# Nanobody replacements against an MmcQ/YjbR family protein

Target, an MmcQ/YjbR family DNA-binding protein from Alphaproteobacteria: MVTEGAFRTAVLSLPHVTEAPHFDRLAYRRRIIFASLAADGASANLLLPAQRQLELIARFPQALQRVANKWGSRGWTSVNLKAVELGDIEYLLKIAFEHAA

Starting nanobody (VHH): QVQLVESGGGSVQAGGSLRLSCAASGVLSGIDIMGWFRQAPGKQREFVAAINLDDGKTYYADSVKGRFTITRDNAKNTMYLQMDSLKPEDTAVYYCNAAQYYPDRYSVSYWGQGTQVTVSS

Here is the predicted structure of the unmutated complex.
């Protein structure tokens, strides 16, 4: 389980990442928004490379799923923060962060 | 390219109502959400309300829930914000925004010029 605070700490530890409101969510930007946090702190969205998305979902099948619209097939992936460990979030965040270079 | 034009701002006494309009012109390719933000003097711009253009789902900041209603007219490419039970703390410049809810490196965000809303006690 990853708390809202642990997620925020992990994503903001990455170089040059800023936090700002994005409609009803908190969004995390490098050059582009690559992550966001739901208002209730229970889930996050990550922009993963499309070519890696299915393998990563298969690796974390209880926690990851495509966002359920056309943006999901372009890499947007929902993460259930109650179903992952901090090390897994740090791993996934690094992938999304590198993708947003 | 998208251009957004706000209208409907003005002055009203507390408890009153105003209706803001945002007319969009141009091609909304890649845009799936439109909404309102506001900025009071000395404060950061904050989210007010939004509507998803694909499924019609609406979103509201807690401070306006039950008082503000966002709607749109697809035929006119126009979004409306009905503001009821206005309070002095609603005083701000209101900005229309059109964007992608799930952005990528090709995403753009469009902003209107802003319209002043002033609520007197």
């Amino acid at each position: 389980m990853v708390t809202e605070g642990a997620f925020r700490t992990a994503v903001l530890s990455l170089p040059h990442v800023t936090e700002a409101p994005h409609f009803d969510r908190l969004a995390y930007r490098r050059r582009i928004i690559f992550a966001s946090l739901a208002a209730d702190g229970a889930s996050a969205n990550l922009l993963l490379p499309a070519q890696r998305q299915l393998e990563l979902i298969a690796r974390f099948p209880q926690a990851l799923q495509r966002v359920a619209n056309k943006w999901g097939s372009r890499g947007w992936t929902s993460v259930n923060l109650k179903a992952v460990e901090l090390g897994d979030i740090e791993y996934l965040l690094k992938i999304a962060f590198e993708h947003a270079a | 390219q998208v251009q957004l034009v706000e209208s409907g701002g003005g002055s009203v006494q507390a408890g009153g109502s105003l209706r803001l309009s945002c007319a969009a012109s141009g091609v909304l390719s890649g845009i799936d959400i439109m909404g309102w933000f506001r900025q009071a003097p000395g404060k950061q711009r904050e989210f007010v309300a939004a509507i998803n253009l694909d499924d019609g789902k609406t979103y509201y900041a807690d401070s306006v829930k039950g008082r503000f209603t966002i709607t749109r007219d697809n035929a006119k490419n126009t979004m409306y914000l009905q503001m009821d039970s206005l309070k002095p703390e609603d005083t701000a410049v209101y900005y229309c925004n059109a964007a992608q809810y799930y952005p990528d490196r090709y995403s753009v965000s469009y902003w209107g010029q802003g319209t002043q809303v002033t609520v007197s006690s």

The site on the target included a protruding Phe23 and Asp24 loop flanked by His22 and Arg25, and a largely hydrophobic patch formed by Ile32, Ile33, Val67, Trp71 and Trp76. In the starting design, the nanobody's framework and all three CDRs gathered around target Phe23, while CDR3 also reached across the patch.

All structures and binding effects described here came from computational prediction, not from laboratory measurement. Residues were numbered sequentially along each chain, without an antibody numbering scheme. Each mutant was made from, and compared with, the best design at that point, called the template.

## CDR1, CDR2 and the contacts around target Asp24

The I31P mutant was predicted to associate with the target far less readily than the template. Binder Ile31, in CDR1, had no stable target contact, yet with proline there the nanobody could not be placed reliably. Proline restricts the backbone and may have distorted the neighboring binder Asp32 and Ile33, which did touch the target.

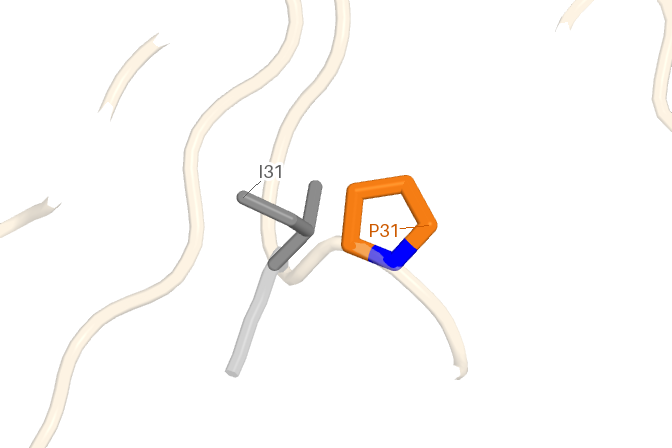
I31P laid onto the template's pose, with the old side chain gray and the new one orange; target residues, blue in the close-ups, were too distant to be drawn. Here and below, any dashes link polar atoms that lie close in one sampled model; a bond that most other predictions lack is treated as absent in the text.

Y59F seemed neutral for predicted binding, and the template was kept. Binder Tyr59, in CDR2, lay against target Asp24, and phenylalanine did the same. The tyrosine hydroxyl therefore appeared to contribute little.

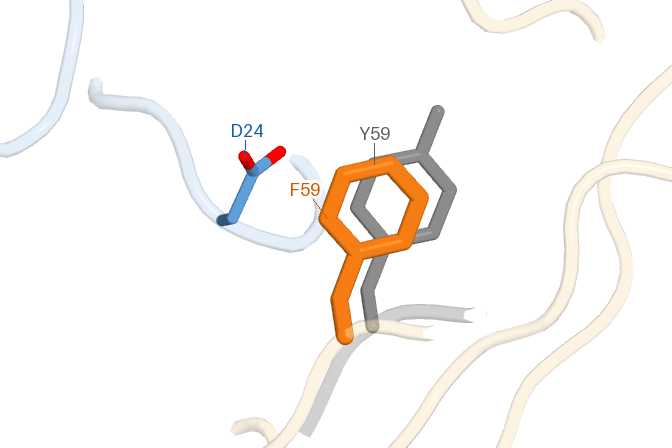
Y59F beside target Asp24.

When Y101K was introduced, predicted binding was greatly weakened. Binder Tyr101, in CDR3, had rested against target Phe23, Asp24 and Arg25, with a hydrogen bond to Asp24 and another from its backbone to His22. The lysine mutant gave no dependable complex. A flexible cation probably made a poor substitute for the broad ring, even with an acidic partner nearby.

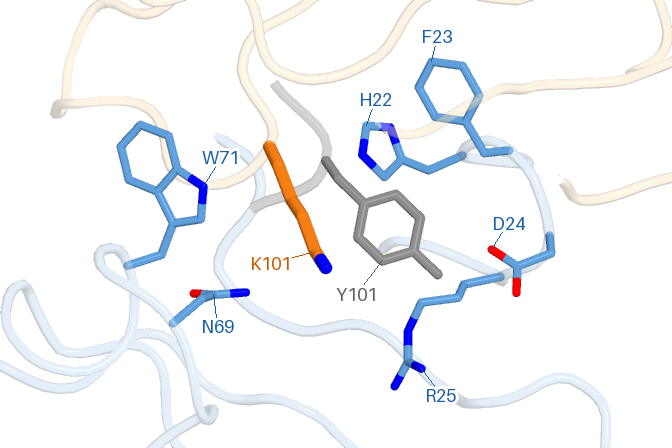
Y101K laid onto the template's pose, with target His22, Phe23, Asp24 and Arg25.

## The periphery and the base of CDR3

There was reason to expect that S29D+Y106D made binding stronger, and this mutant became the template. Neither position, in CDR1 and CDR3 respectively, held a lasting target contact before or after. Elsewhere, binder Pro103 traded packing with target His22 for packing with Trp76, binder Arg105 gained a hydrogen bond to the target His99 backbone, and binder Gln100 left target Trp71. The effect was presumably indirect and could not be assigned to either replacement.

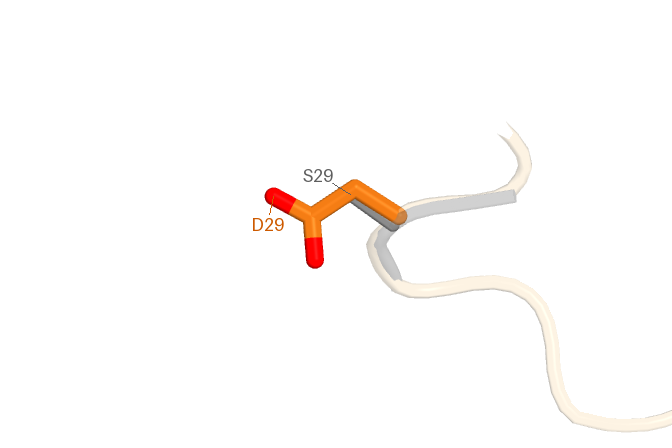
S29D, with no target residue close enough to be drawn.

Modeling of A99G indicated enhanced binding, so it was carried forward. Binder Ala99, at the base of CDR3, had touched target Phe23. Glycine gave up that contact, while binder Asp54 in CDR2 gained a hydrogen bond to target Trp71. Removing the methyl group may have given Phe23 more room or let CDR3 settle differently.

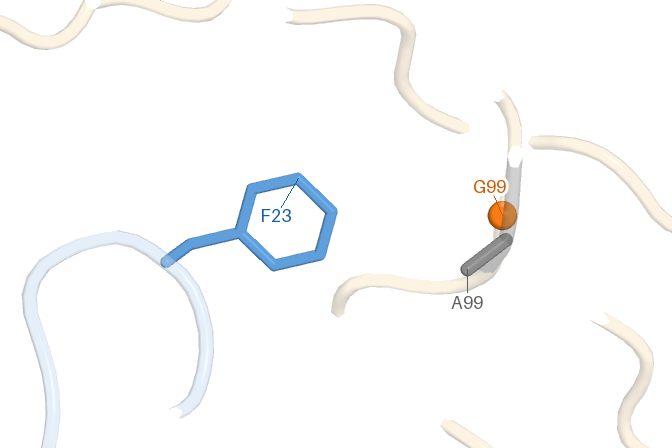
A99G beside target Phe23.

## The CDR3 aromatics and their neighbors

The Y101D mutant was predicted to associate much less readily than the template. Aspartate kept the backbone bond to target His22 and added a backbone bond and a salt bridge to Arg25, but lost the tyrosine's contacts with Phe23 and Asp24. Binder Asp54 switched from target Trp71 to a salt bridge with Lys70, and binder Pro103 came away from target Trp76. The new charge pairs apparently could not make up for the ring.

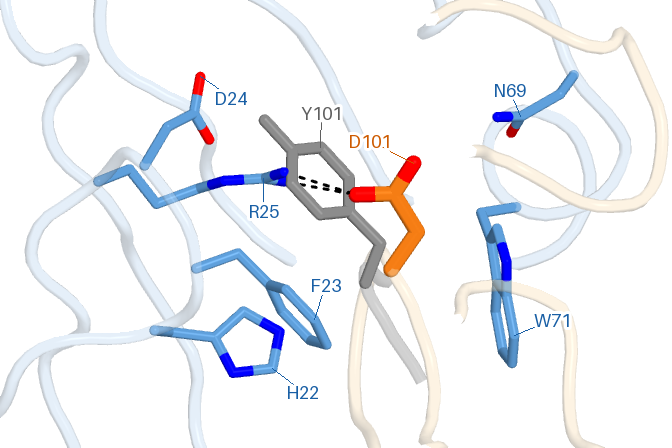
Y101D with target His22, Phe23, Asp24 and Arg25.

Y102R seemed to hurt predicted binding severely. Binder Tyr102 had nestled among target Val67, Trp71 and Trp76, and with arginine no reliable arrangement emerged. Burying a charged group among these nonpolar side chains was likely costly.

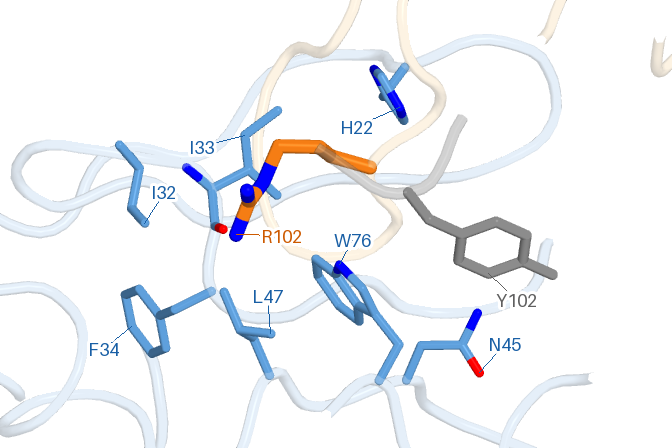
Y102R laid onto the template's pose, with target Ile33, Asn45, Leu47 and Trp76 among the residues drawn.

With I33M+Y101V in the template, computed binding fell sharply. Binder Ile33 and Tyr101 had both touched target Phe23, and the mutant's position on the target was uncertain. Losing the tyrosine could have been enough, given the other replacements at 101, but the methionine's effect was not isolated.

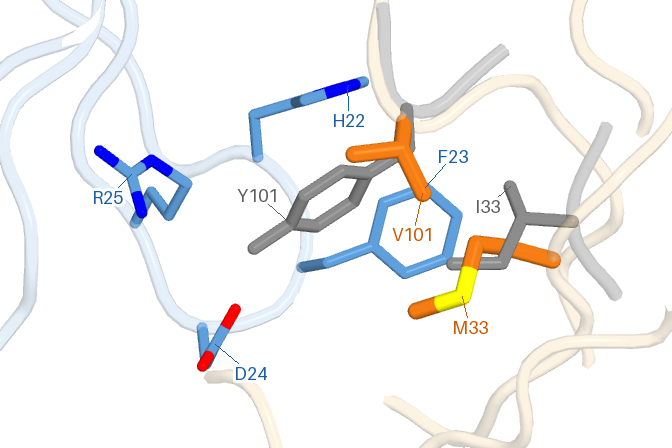
I33M+Y101V with target His22, Phe23, Asp24 and Arg25.

R105L was expected to make binding weaker. Binder Arg105, in CDR3, only grazed target Ile32 and His99 in this template. Leucine packed against Ile32, while binder Asp54 lost its bond to target Trp71. A polar residue may have suited this edge better, although the contacts offered no clear explanation.

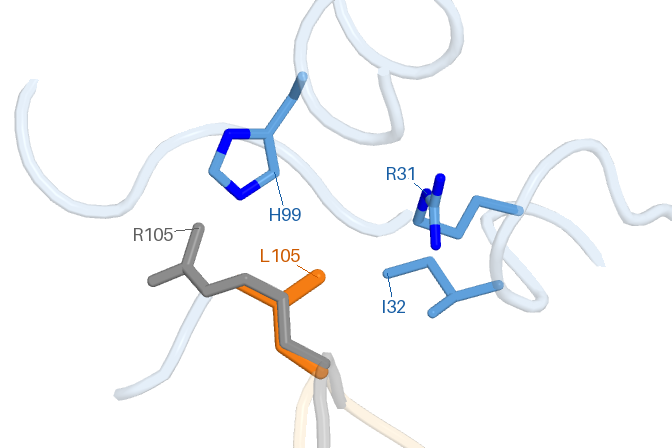
R105L with target Arg31, Ile32 and His99.

The model of Q100D+P103Y pointed to heavily impaired binding. Binder Gln100 had made a backbone hydrogen bond to target His22. Binder Pro103 had fitted against target His22, Ile33 and Trp76, with a backbone bond to Trp76. No trustworthy complex was obtained for the mutant. A bulky ring in the proline's place or an added charge at 100 could each have disturbed CDR3.

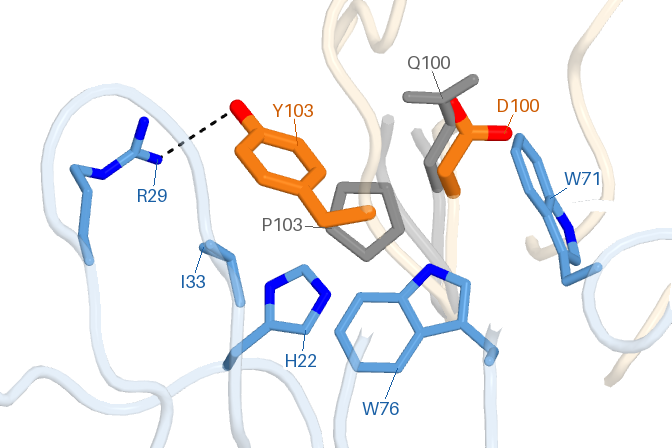
Q100D+P103Y with target His22, Ile33, Trp71 and Trp76.

The Y102L+R105L mutant was predicted to associate far less readily than the template. Binder Leu102 still reached target Val67, Trp71 and Trp76 and also touched Asn45, while Leu105 again met target Ile32. Binder Pro103 lost its packing with target Trp76, and binder Asp54 its bond to Trp71. Since R105L alone had cost less, leucine probably filled the hollow around position 102 less well than an aromatic ring.

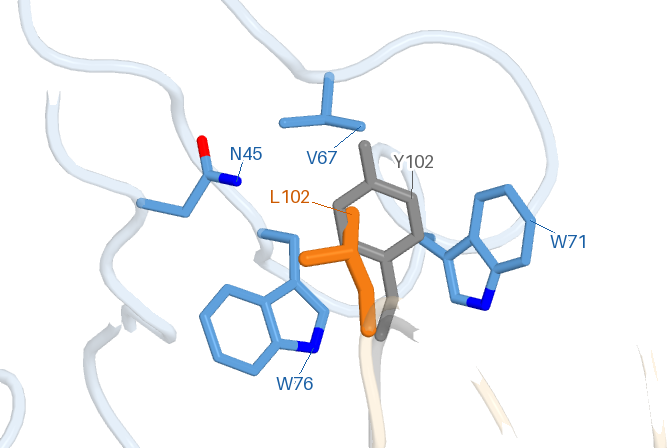
Y102L with target Asn45, Val67, Trp71 and Trp76.

## Around target Phe23 and Trp71

A50V seemed very harmful to predicted binding. Binder Ala50, in CDR2, touched target Phe23, as did valine, and binder Asn97 joined that contact. Meanwhile binder Asp32 and Asp54 both parted from target Trp71, which binder Gln100 now touched. The branched side chain may have crowded Phe23 and shifted the whole nanobody.

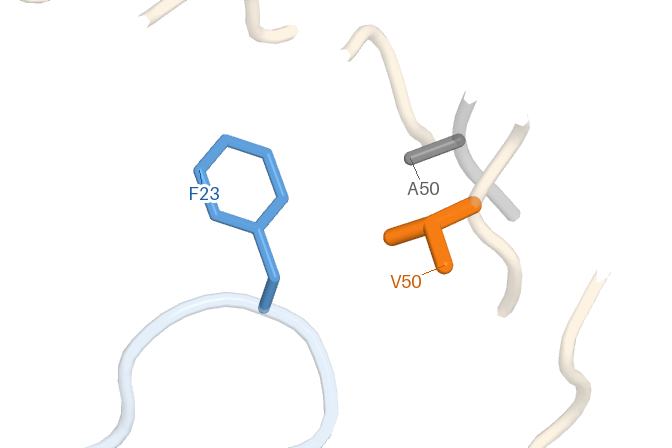
A50V beside target Phe23.

When D32E was introduced, modeled binding was weakened. Binder Asp32, in CDR1, lay against target Trp71. Glutamate kept that contact and formed a hydrogen bond to Trp71, while binder Asp54 lost its own. The longer side chain thus seemed to exchange one bond for another, perhaps at a cost in flexibility.

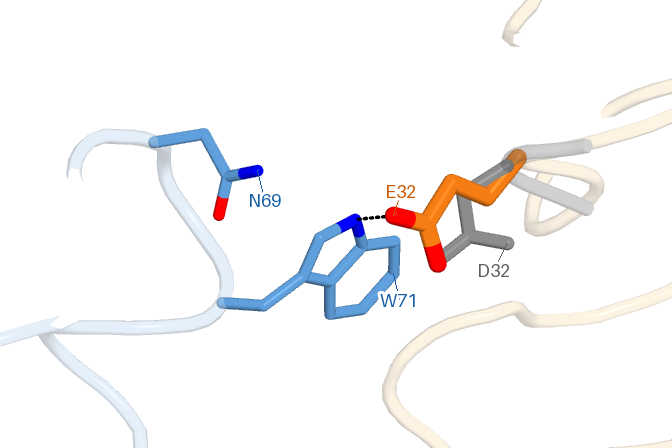
D32E with target Asn69 and Trp71.

There was reason to expect much weaker binding from D32L. Leucine also lay against target Trp71, but its side chain could not form hydrogen bonds, and the bond from binder Asp54 disappeared again. Together with D32E, this suggested a preference for a short acidic residue, plausible near target Lys70 and Arg74.

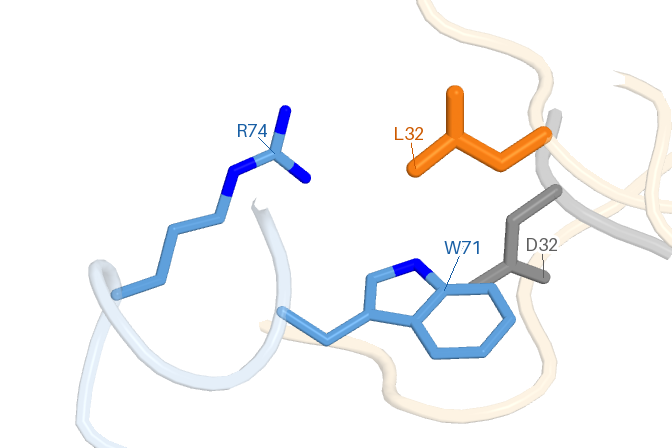
D32L with target Trp71 and Arg74.

P103F+D104W appeared to impair binding in the model. Of the proline's target partners, binder Phe103 kept only Ile33, losing His22 and Trp76. Binder Asp104 had formed a salt bridge with target Arg74, whereas tryptophan simply leaned on Trp71 and Arg74. Binder Asp54 also lost its bond to target Trp71. Added aromatic surface apparently did not repay these losses, though the two replacements could not be separated.

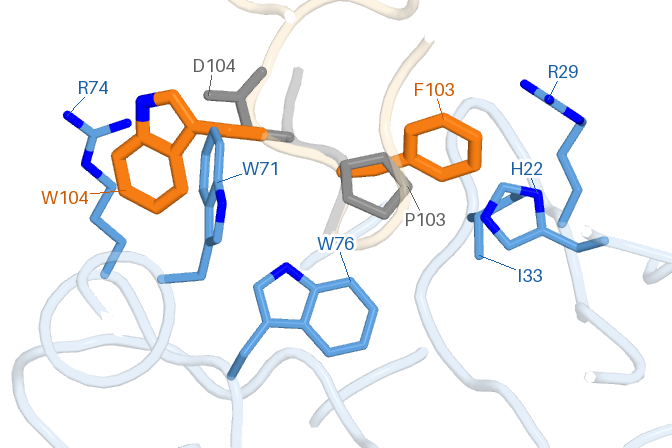
P103F+D104W with target His22, Ile33, Trp71, Arg74 and Trp76.

## Around target Asp24 and His22

The Y59H mutant was predicted to associate more readily than the template and took its place. Histidine stayed against target Asp24 and added a hydrogen bond to it, which neither tyrosine nor phenylalanine had made from this position. A ring nitrogen able to donate to the carboxylate was the likely advantage. Binder Tyr101 stopped packing with Asp24 but kept its bond to it. Binder Asp54 went from bonding with target Trp71 to merely touching it, so that bond was evidently dispensable.

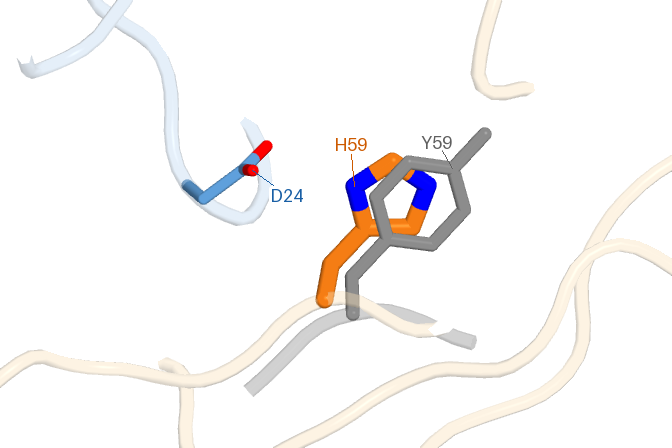
Y59H beside target Asp24.

Y101R seemed to damage predicted binding badly. Of the tyrosine's contacts, arginine retained only the backbone bond to target His22. Binder Tyr102 gained a bond to target Asn45, but binder Pro103 separated from target Trp76 and binder Asp54 from Trp71. As with lysine and aspartate, a charged side chain appeared unable to stand in for the ring.

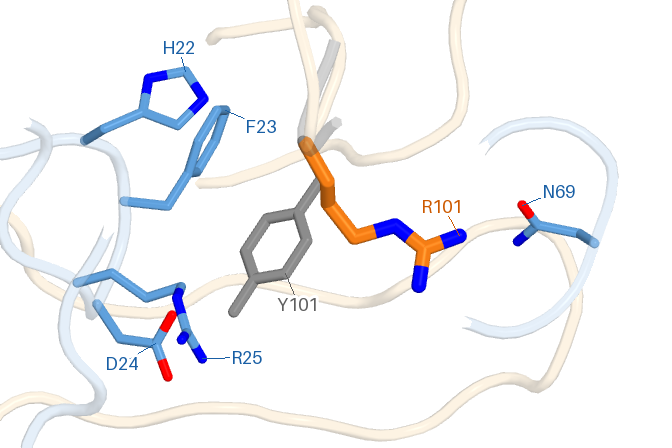
Y101R with target His22, Phe23, Asp24 and Arg25.

When Q100N was introduced, predicted binding was improved, and the mutant became the template. Binder Asn100 made the same backbone hydrogen bond to target His22 as glutamine had, so the contacts did not explain the gain. The shorter amide may have favored the bound shape of CDR3.

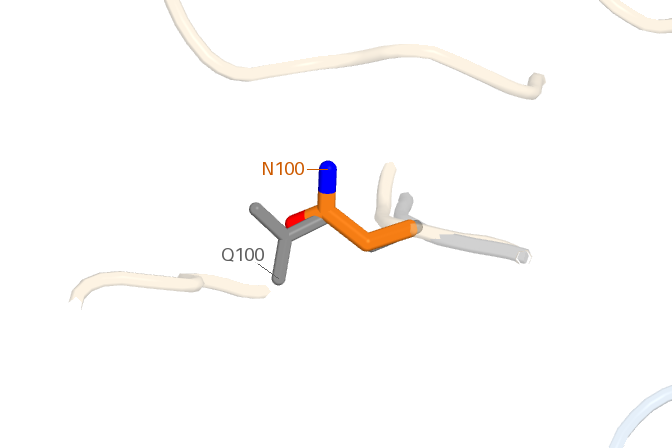
Q100N, with no target residue close enough to be drawn.

P103S was expected to make binding weaker. Serine touched target Trp71 but gave up the proline's contacts with His22, Ile33 and Trp76, including the backbone bond. Binder Asp104 gained a salt bridge to target Arg29 and a bond to the target Ile33 backbone, and binder Tyr101 again packed with target Asp24. These gains apparently did not offset the loss of proline's compact, rigid fit.

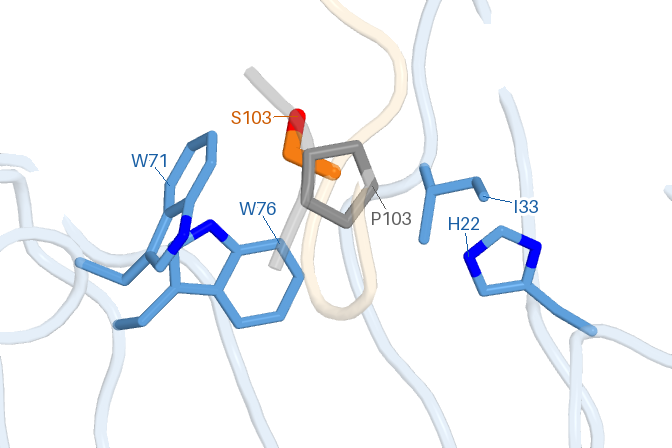
P103S with target His22, Ile33, Trp71 and Trp76.

## The resulting interface

The best design overall carried S29D+Y59H+A99G+Q100N+Y106D. It was predicted to bind far better than the starting nanobody, with a confidently modeled interface.

Its sequence: QVQLVESGGGSVQAGGSLRLSCAASGVLDGIDIMGWFRQAPGKQREFVAAINLDDGKTHYADSVKGRFTITRDNAKNTMYLQMDSLKPEDTAVYYCNAGNYYPDRDSVSYWGQGTQVTVSS

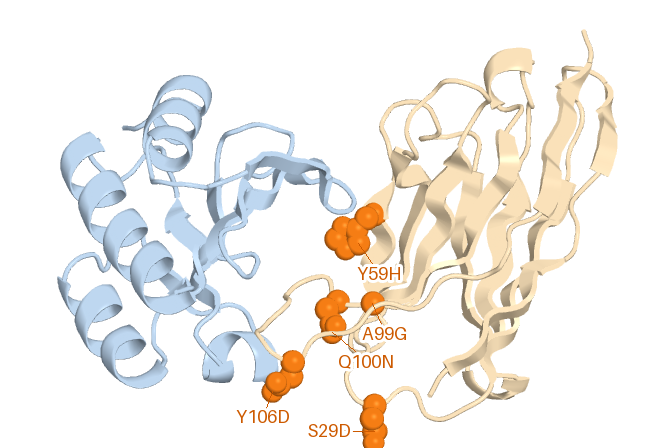
The whole final complex, with the target pale blue, the binder pale orange and the side chains that differ from the start as orange spheres.

## What the predictions favored

The predictions favored a roomy nonpolar cradle for target Phe23, formed by binder Ile33, Phe37, Phe47, Ala50 and Tyr101. Small residues suited its surroundings, with alanine preferred to valine at 50 and glycine to alanine at 99. Target Asp24 was best met by hydrogen-bonding rings, binder His59 and Tyr101, while the backbones of binder Asn100 and Tyr101 held target His22.

On the tryptophan side, the models preferred an aromatic Tyr102 against target Val67, Trp71 and Trp76, a compact Pro103 against target His22, Ile33 and Trp76, and a short acidic Asp32 beside target Trp71. Binder Asp104 paired with target Arg74, though it was never replaced alone. The peripheral aspartates at binder 29 and 106 were favored as a pair. Arginine was preferred to leucine at binder 105, despite ending near the like charge of target Arg31.

The changes to avoid, according to the predictions, were charged side chains in place of binder Tyr101 or Tyr102, extra bulk at 50, proline at 31, a longer or nonpolar residue at 32, and loss of Pro103. New salt bridges or hydrogen bonds did not rescue mutants that gave up the fit of these CDR3 rings.